Client: My target is an acyl carrier protein from Actinomycetes, and my binder is a nanobody. Where on the target is the site?

Consultant: It is a mostly helical surface that includes both ends of the chain. All structures and outcomes here come from comparing computed predictions, not from measurements.

Client: Both chains are numbered sequentially, with no antibody scheme.

Target: MNDDVYTFLTEVLADMNYDTAAVTPETELGPNGLDMESLAIAEVSIQVEDRYGVKFEEDEAEQLALMNLGQLVEEIVKRAAAVAK

Starting nanobody: QVQLVESGGGLVQPGGSLRLSCAASGFTISNAVMGWYRQAPGKQRELVARFAEDIFTEYADSVKGRFTISGDNAKNTVYLQMNSLKPEDTAVYYCNAIVLGYSPDNGIINYWGQGTQVTVSS

Modelled complex:
Amino acid sequence: MNDDVYTFLTEVLADMNYDTAAVTPETELGPNGLDMESLAIAEVSIQVEDRYGVKFEEDEAEQLALMNLGQLVEEIVKRAAAVAK
Amino acid sequence: QVQLVESGGGLVQPGGSLRLSCAASGFTISNAVMGWYRQAPGKQRELVARFAEDIFTEYADSVKGRFTISGDNAKNTVYLQMNSLKPEDTAVYYCNAIVLGYSPDNGIINYWGQGTQVTVSS
């Protein structure tokens, strides 16, 4: 797993006042995990865009909410591969 | 200081094999999309293979089943095993790294090696 991207995500969540002490790559963003609201998920996507230049479309928030952190790391890496030159 | 140092290129007969190596320093290959590209004279550089550890592996159609990309985290080195080589595989092969960090200074950076020549000829 890309540990640097994972660390970045946990720092973003901590800055948003989520408790990250028990967070693992299997922790879901949605109701079965962090239970993040759509505005919080949008903030994460903005922070990811600012750091890595990858974009999530507005209609992707529900799909992101179904992910765990490990899946989000994978998606960030895949999108970075598609846009980097 | 990031460096990608390629080795293993050379002259080989059709049907032969070569293994290319790309030793990386200045970042951990598990934090990157690592890849091999090639450029033949008069052609555009094209993807050969790339992978991100435990996420995806991707090959050009022309090399599927013949080439294998792999990594050794202990040596921080990426390999391209090239089997059943054809004259059409003749090119300069470049190692590539798309590095994703967590620091604002190292968010995403694309690095290239200097290339190693592979020539497949009878």

What does the first trial, Asn31Thr in CDR1, do?

Consultant: It ranks lower than the start, which remains the working design. Binder Asn31 hydrogen-bonds to the target's Asn2, Asp4 and the backbone of Asp3. Threonine keeps only the backbone bond to Asn2 and some contact with Asp4, probably because its shorter side chain lacks the reach.

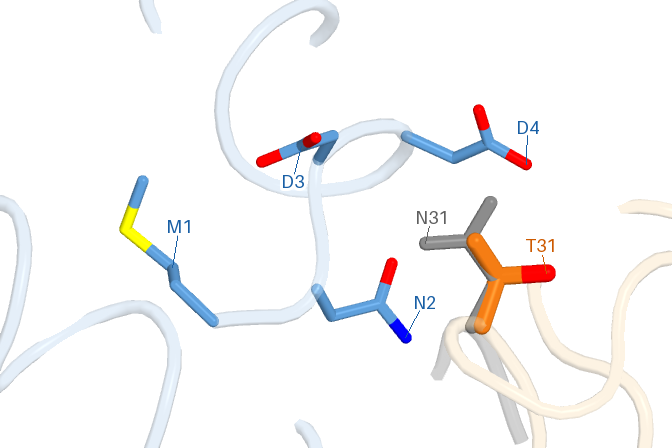
Asn31Thr beside target Met1 to Asp4, with the old side chain gray, the new one orange and target residues blue. The close-ups each come from a single predicted structure, whose polar contacts are dashed; the text counts only contacts that most of the models share.

Client: And Pro104Glu in CDR3?

Consultant: Computed binding is essentially unchanged, so proline stays. It rests against target Arg51, whereas glutamate only grazes that residue, forming no salt bridge despite the opposite charge.

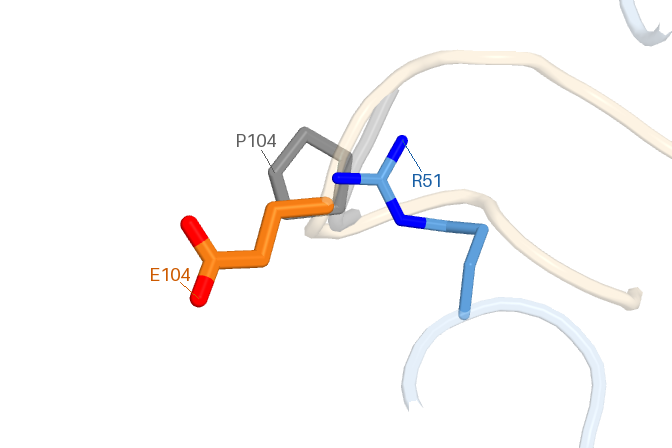
Pro104Glu beside target Arg51.

Client: What about Ile98Lys with Tyr102Phe, both in CDR3?

Consultant: The pair scores far below the working design. Binder Ile98 contacts target Ala84, while Tyr102 touches target Thr7 and bonds through its backbone to Arg51. The variant cannot be placed reliably. A charge at a nonpolar contact or the missing hydroxyl could be responsible.

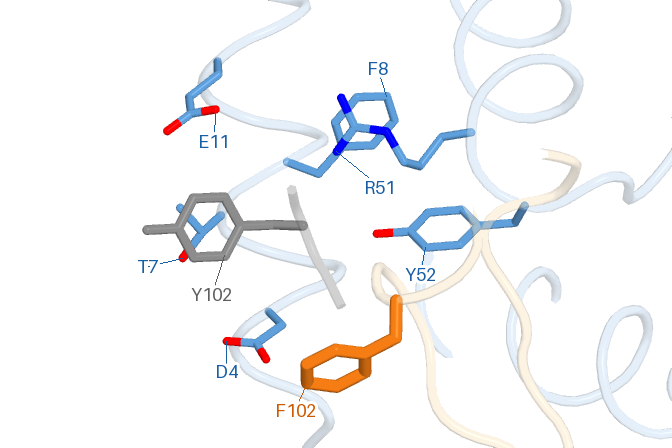
Tyr102Phe among target Asp4, Thr7, Phe8, Glu11 and Arg51.

Client: How does Asn31Gln with Val33Met fare in CDR1?

Consultant: Computed binding goes down sharply, with no dependable pose. Both side chains grow, which might disturb Asn31's hydrogen bonds or crowd the spot where Val33 meets target Ala81. This trial cannot separate the two.

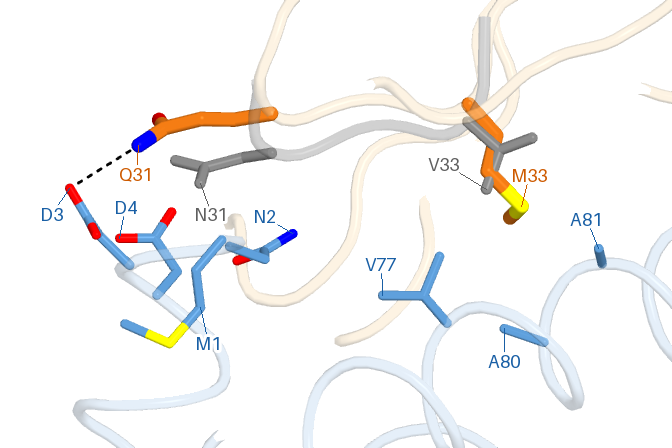
Asn31Gln and Val33Met with target Asn2, Asp3, Asp4 and Ala81.

Client: And Phe56Trp in CDR2?

Consultant: The modelled interaction gets weaker. Tryptophan keeps phenylalanine's contact with target Lys78 and adds Ala81, but binder Ile55 loses its own contact with Lys78. The larger ring seems to gain at its neighbour's expense.

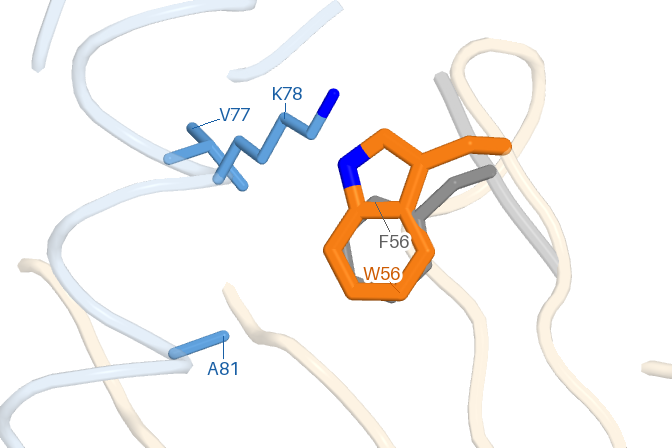
Phe56Trp near target Val77, Lys78 and Ala81.

Client: What happens with Ser103Pro and Pro104Glu together in CDR3?

Consultant: This variant ranks higher and becomes the working design. Previously Ser103 only brushed target Arg51 and Pro104 leaned on it. Now both positions hydrogen-bond to it through their backbones, as does binder Gly101. Binder Tyr102 also settles against that arginine, and Asn31 gains a bond to the backbone of target Asp4.

Since Pro104Glu alone is neutral, the new proline seems to matter, by itself or with the glutamate. Proline restricts backbone rotation and may shape the loop around the arginine.

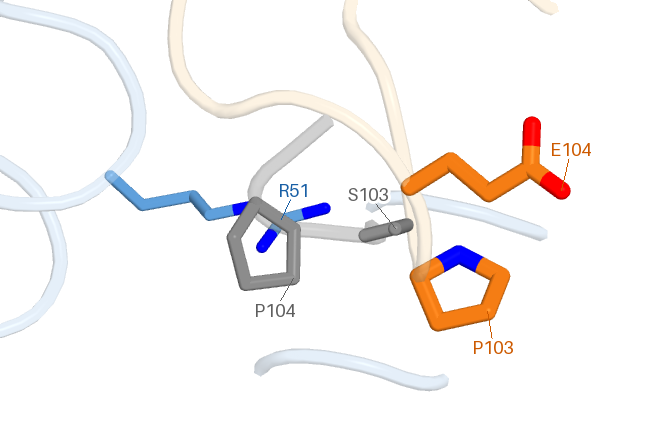
Ser103Pro and Pro104Glu beside target Arg51.

Client: What about Arg50Pro in CDR2 with Gly107Asp in CDR3?

Consultant: They are predicted to weaken binding greatly, leaving the placement uncertain. Binder Arg50 lies against target Ala81 and bonds to its backbone, while Gly107 shares a backbone-to-backbone bond with target Arg51. Proline cannot donate a hydrogen bond, and aspartate allows fewer backbone shapes than glycine, so either could be at fault.

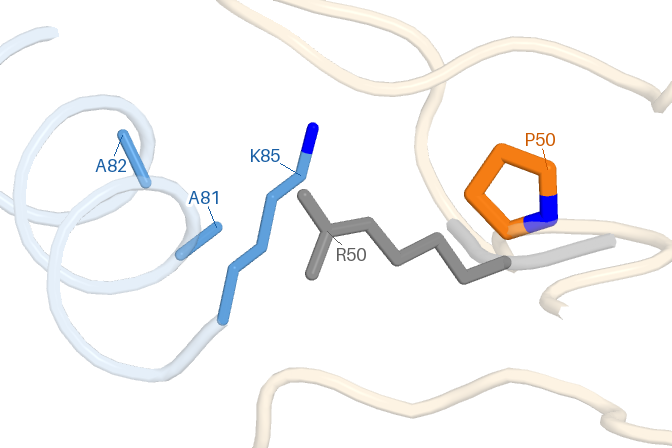
Arg50Pro near target Ala81, Ala82 and Lys85.

Client: And Ile108Phe in CDR3?

Consultant: It ranks far lower. The isoleucine sits against target Ala80, and a rigid ring may be too bulky there, though no trustworthy pose emerges to confirm that.

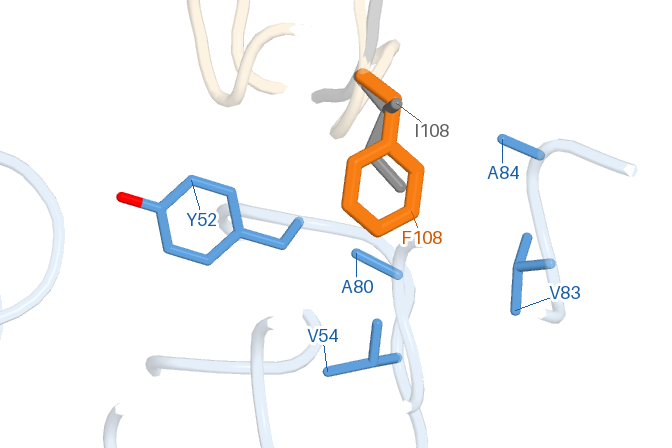
Ile108Phe near target Tyr52, Ala80 and Ala84.

Client: What does Tyr102Gln do in that loop?

Consultant: Computed binding goes down. In the working design, the tyrosine spreads across target Asp4, Thr7, Phe8, Glu11 and Arg51, and hydrogen-bonds to Glu11. Glutamine merely skims Arg51, and binder Asn31 loses its bond to the backbone of target Asp4. Polarity apparently cannot replace the ring's broad surface.

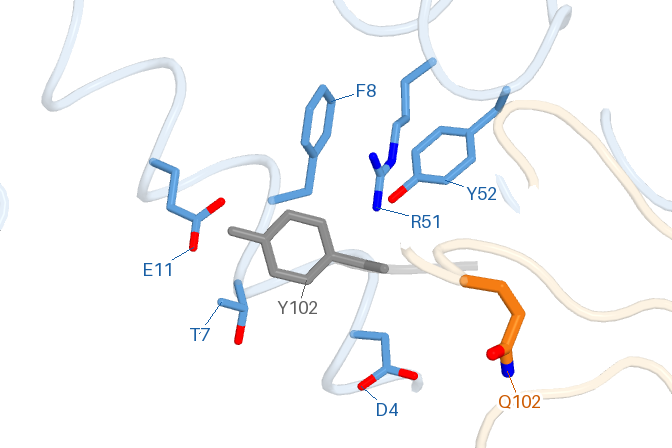
Tyr102Gln among target Asp4, Thr7, Phe8, Glu11 and Arg51.

Client: How about Ile55Phe in CDR2 with Tyr102Glu?

Consultant: The modelled interaction gets much weaker, and the pose is unresolved. Binder Ile55 normally nestles against target Glu74, Val77 and Lys78, where a ring may fit poorly. Glutamate at 102 removes the aromatic surface and could repel target Asp4 and Glu11. Neither substitution can be singled out.

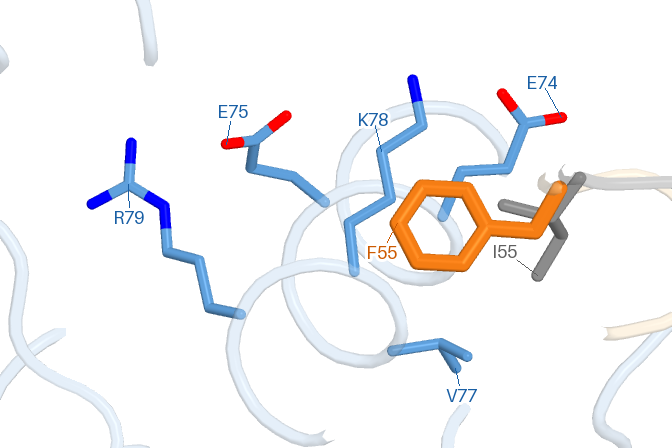
Ile55Phe near target Glu74, Val77 and Lys78.

Client: And Ile55Arg on its own?

Consultant: It scores far below the working design, with no reliable placement. Arginine could in principle pair with target Glu74, but this spot seems to prefer a compact nonpolar group against Val77, and Lys78 may repel a positive charge.

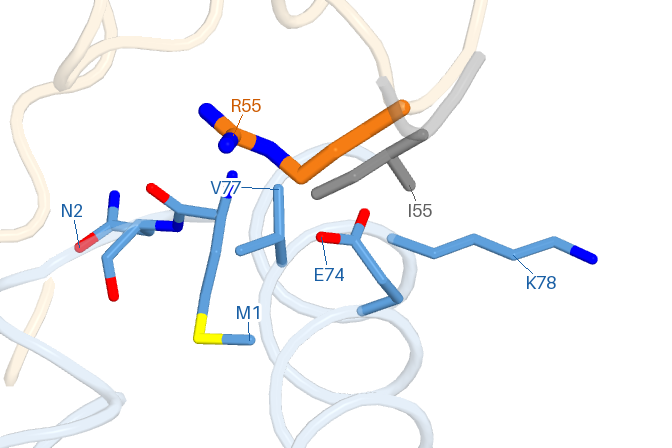
Ile55Arg with target Glu74, Val77 and Lys78.

Client: What of Arg50Pro combined with Leu100Ala in CDR3?

Consultant: The combination ranks far lower, and its position on the target is unclear. Binder Leu100 fills a hydrophobic patch of target Val5, Tyr52, Val77 and Ala80, which alanine is probably too small to span. However, Arg50Pro appears in an earlier losing pair too, so the leucine's share is unknown.

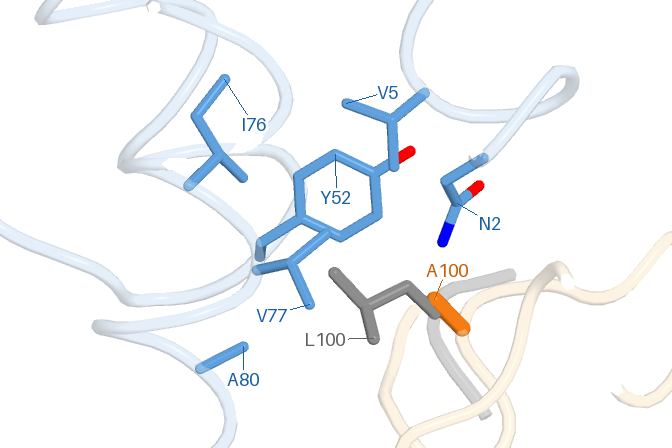
Leu100Ala among target Val5, Tyr52, Val77 and Ala80.

Client: How does Ile55Lys fare?

Consultant: Computed binding goes down steeply, again without a credible pose. As with arginine, the likely cost is trading isoleucine's nonpolar fit for a long, charged chain beside target Lys78.

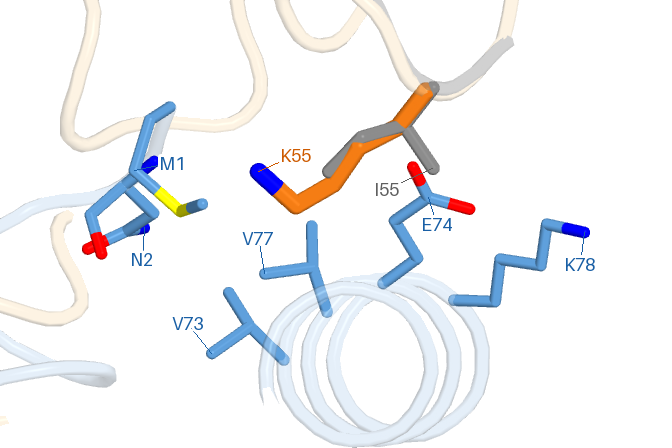
Ile55Lys near target Glu74, Val77 and Lys78.

Client: And Ser30Asn in CDR1?

Consultant: It is predicted to strengthen binding and is carried forward. Serine hardly reaches target Met1 and Asn2, whereas asparagine hydrogen-bonds to the Met1 backbone and to Asp3. Its longer side chain, able to donate and accept hydrogen bonds, appears to suit this polar end of the target.

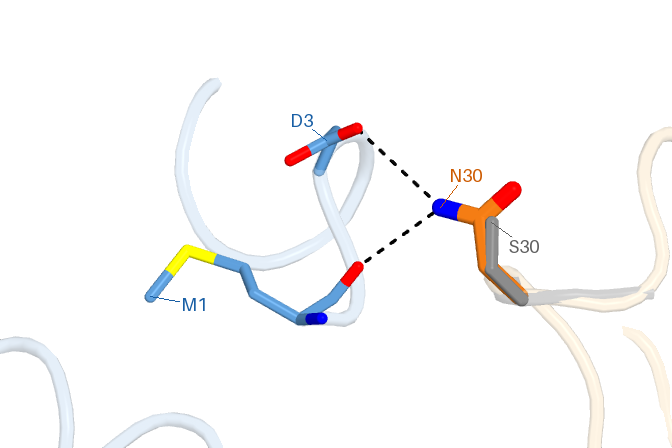
Ser30Asn beside target Met1 and Asp3.

Client: What about Gly101Ser in CDR3?

Consultant: It scores above the working design and is kept. Serine makes the same backbone bonds to target Arg51 and Tyr52 as glycine, but the surrounding contacts shift. Binder Tyr102 gains a backbone bond to target Asp4, and Glu104 gains one to target Arg51, while binder Pro103, Asp105 and Gly107 lose theirs to that arginine. Glu104 also approaches the like-charged Asp4. These mixed changes do not clearly explain the gain.

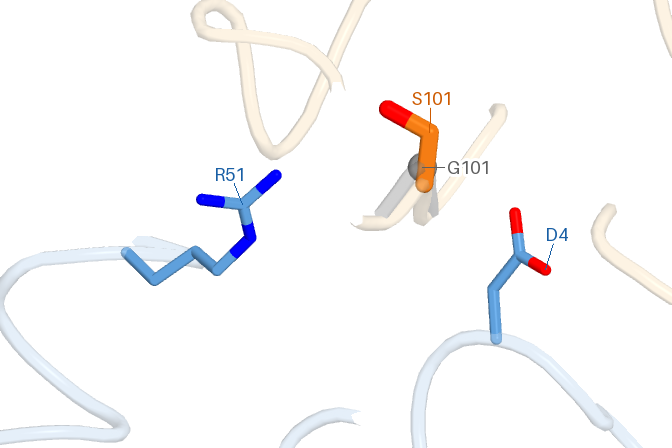
Gly101Ser with target Asp4 and Arg51.

Client: And Asn31Asp in CDR1?

Consultant: The modelled interaction gets weaker, so asparagine stays. Aspartate keeps the bonds involving backbone atoms, but the hydrogen bond to target Asp4's side chain gives way to two negative charges close together. Binder Asn30 also loses its bond to target Asp3. This acidic stretch appears to favor a neutral donor.

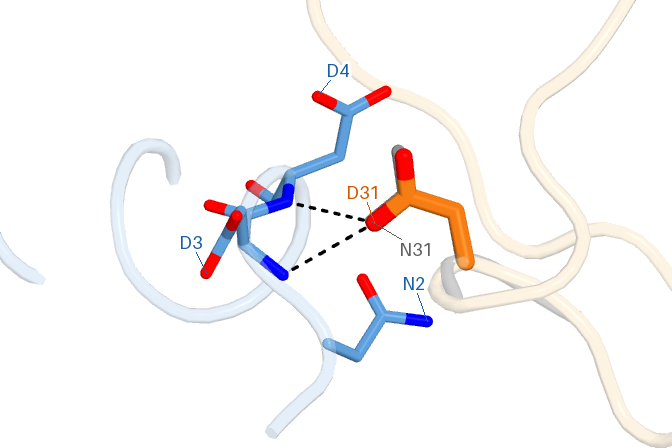
Asn31Asp beside target Asn2, Asp3 and Asp4.

Client: Which design is best overall?

Consultant: The one carrying Ser30Asn, Gly101Ser, Ser103Pro and Pro104Glu. It ranks far higher than the start, and its interface is predicted with confidence.

Final nanobody: QVQLVESGGGLVQPGGSLRLSCAASGFTINNAVMGWYRQAPGKQRELVARFAEDIFTEYADSVKGRFTISGDNAKNTVYLQMNSLKPEDTAVYYCNAIVLSYPEDNGIINYWGQGTQVTVSS

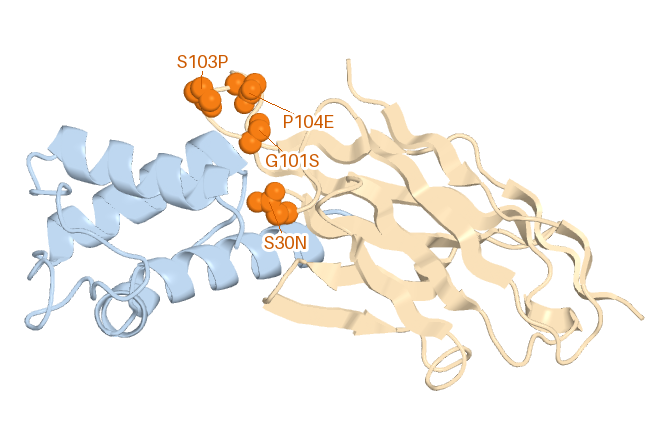
The final complex, with the target pale blue, the binder pale orange and side chains that differ from the start as orange spheres.

Client: So what does this target want from a binder?

Consultant: The predictions favor asparagines at binder positions 30 and 31, hydrogen-bonding to the target's acidic N-terminal stretch. In CDR3 they favor tyrosine at 102, lying across the target's first helix, and a backbone that bonds to target Arg51, as in the loop carrying Ser101, Pro103 and Glu104.

Along the target's C-terminal end, the best model retains nonpolar contacts from binder Val33, Ile55, Phe56, Ile98 and Leu100, with Arg50 bonding to the backbone of target Ala81 and Ile108 resting on target Tyr52. The evidence for 33, 50, 98 and 100 is less direct, since they change only in pairs.

The predictions argue against positive charge at 55, bulkier aromatic side chains at 56 or 108, threonine or aspartate at 31, and giving up the ring at 102.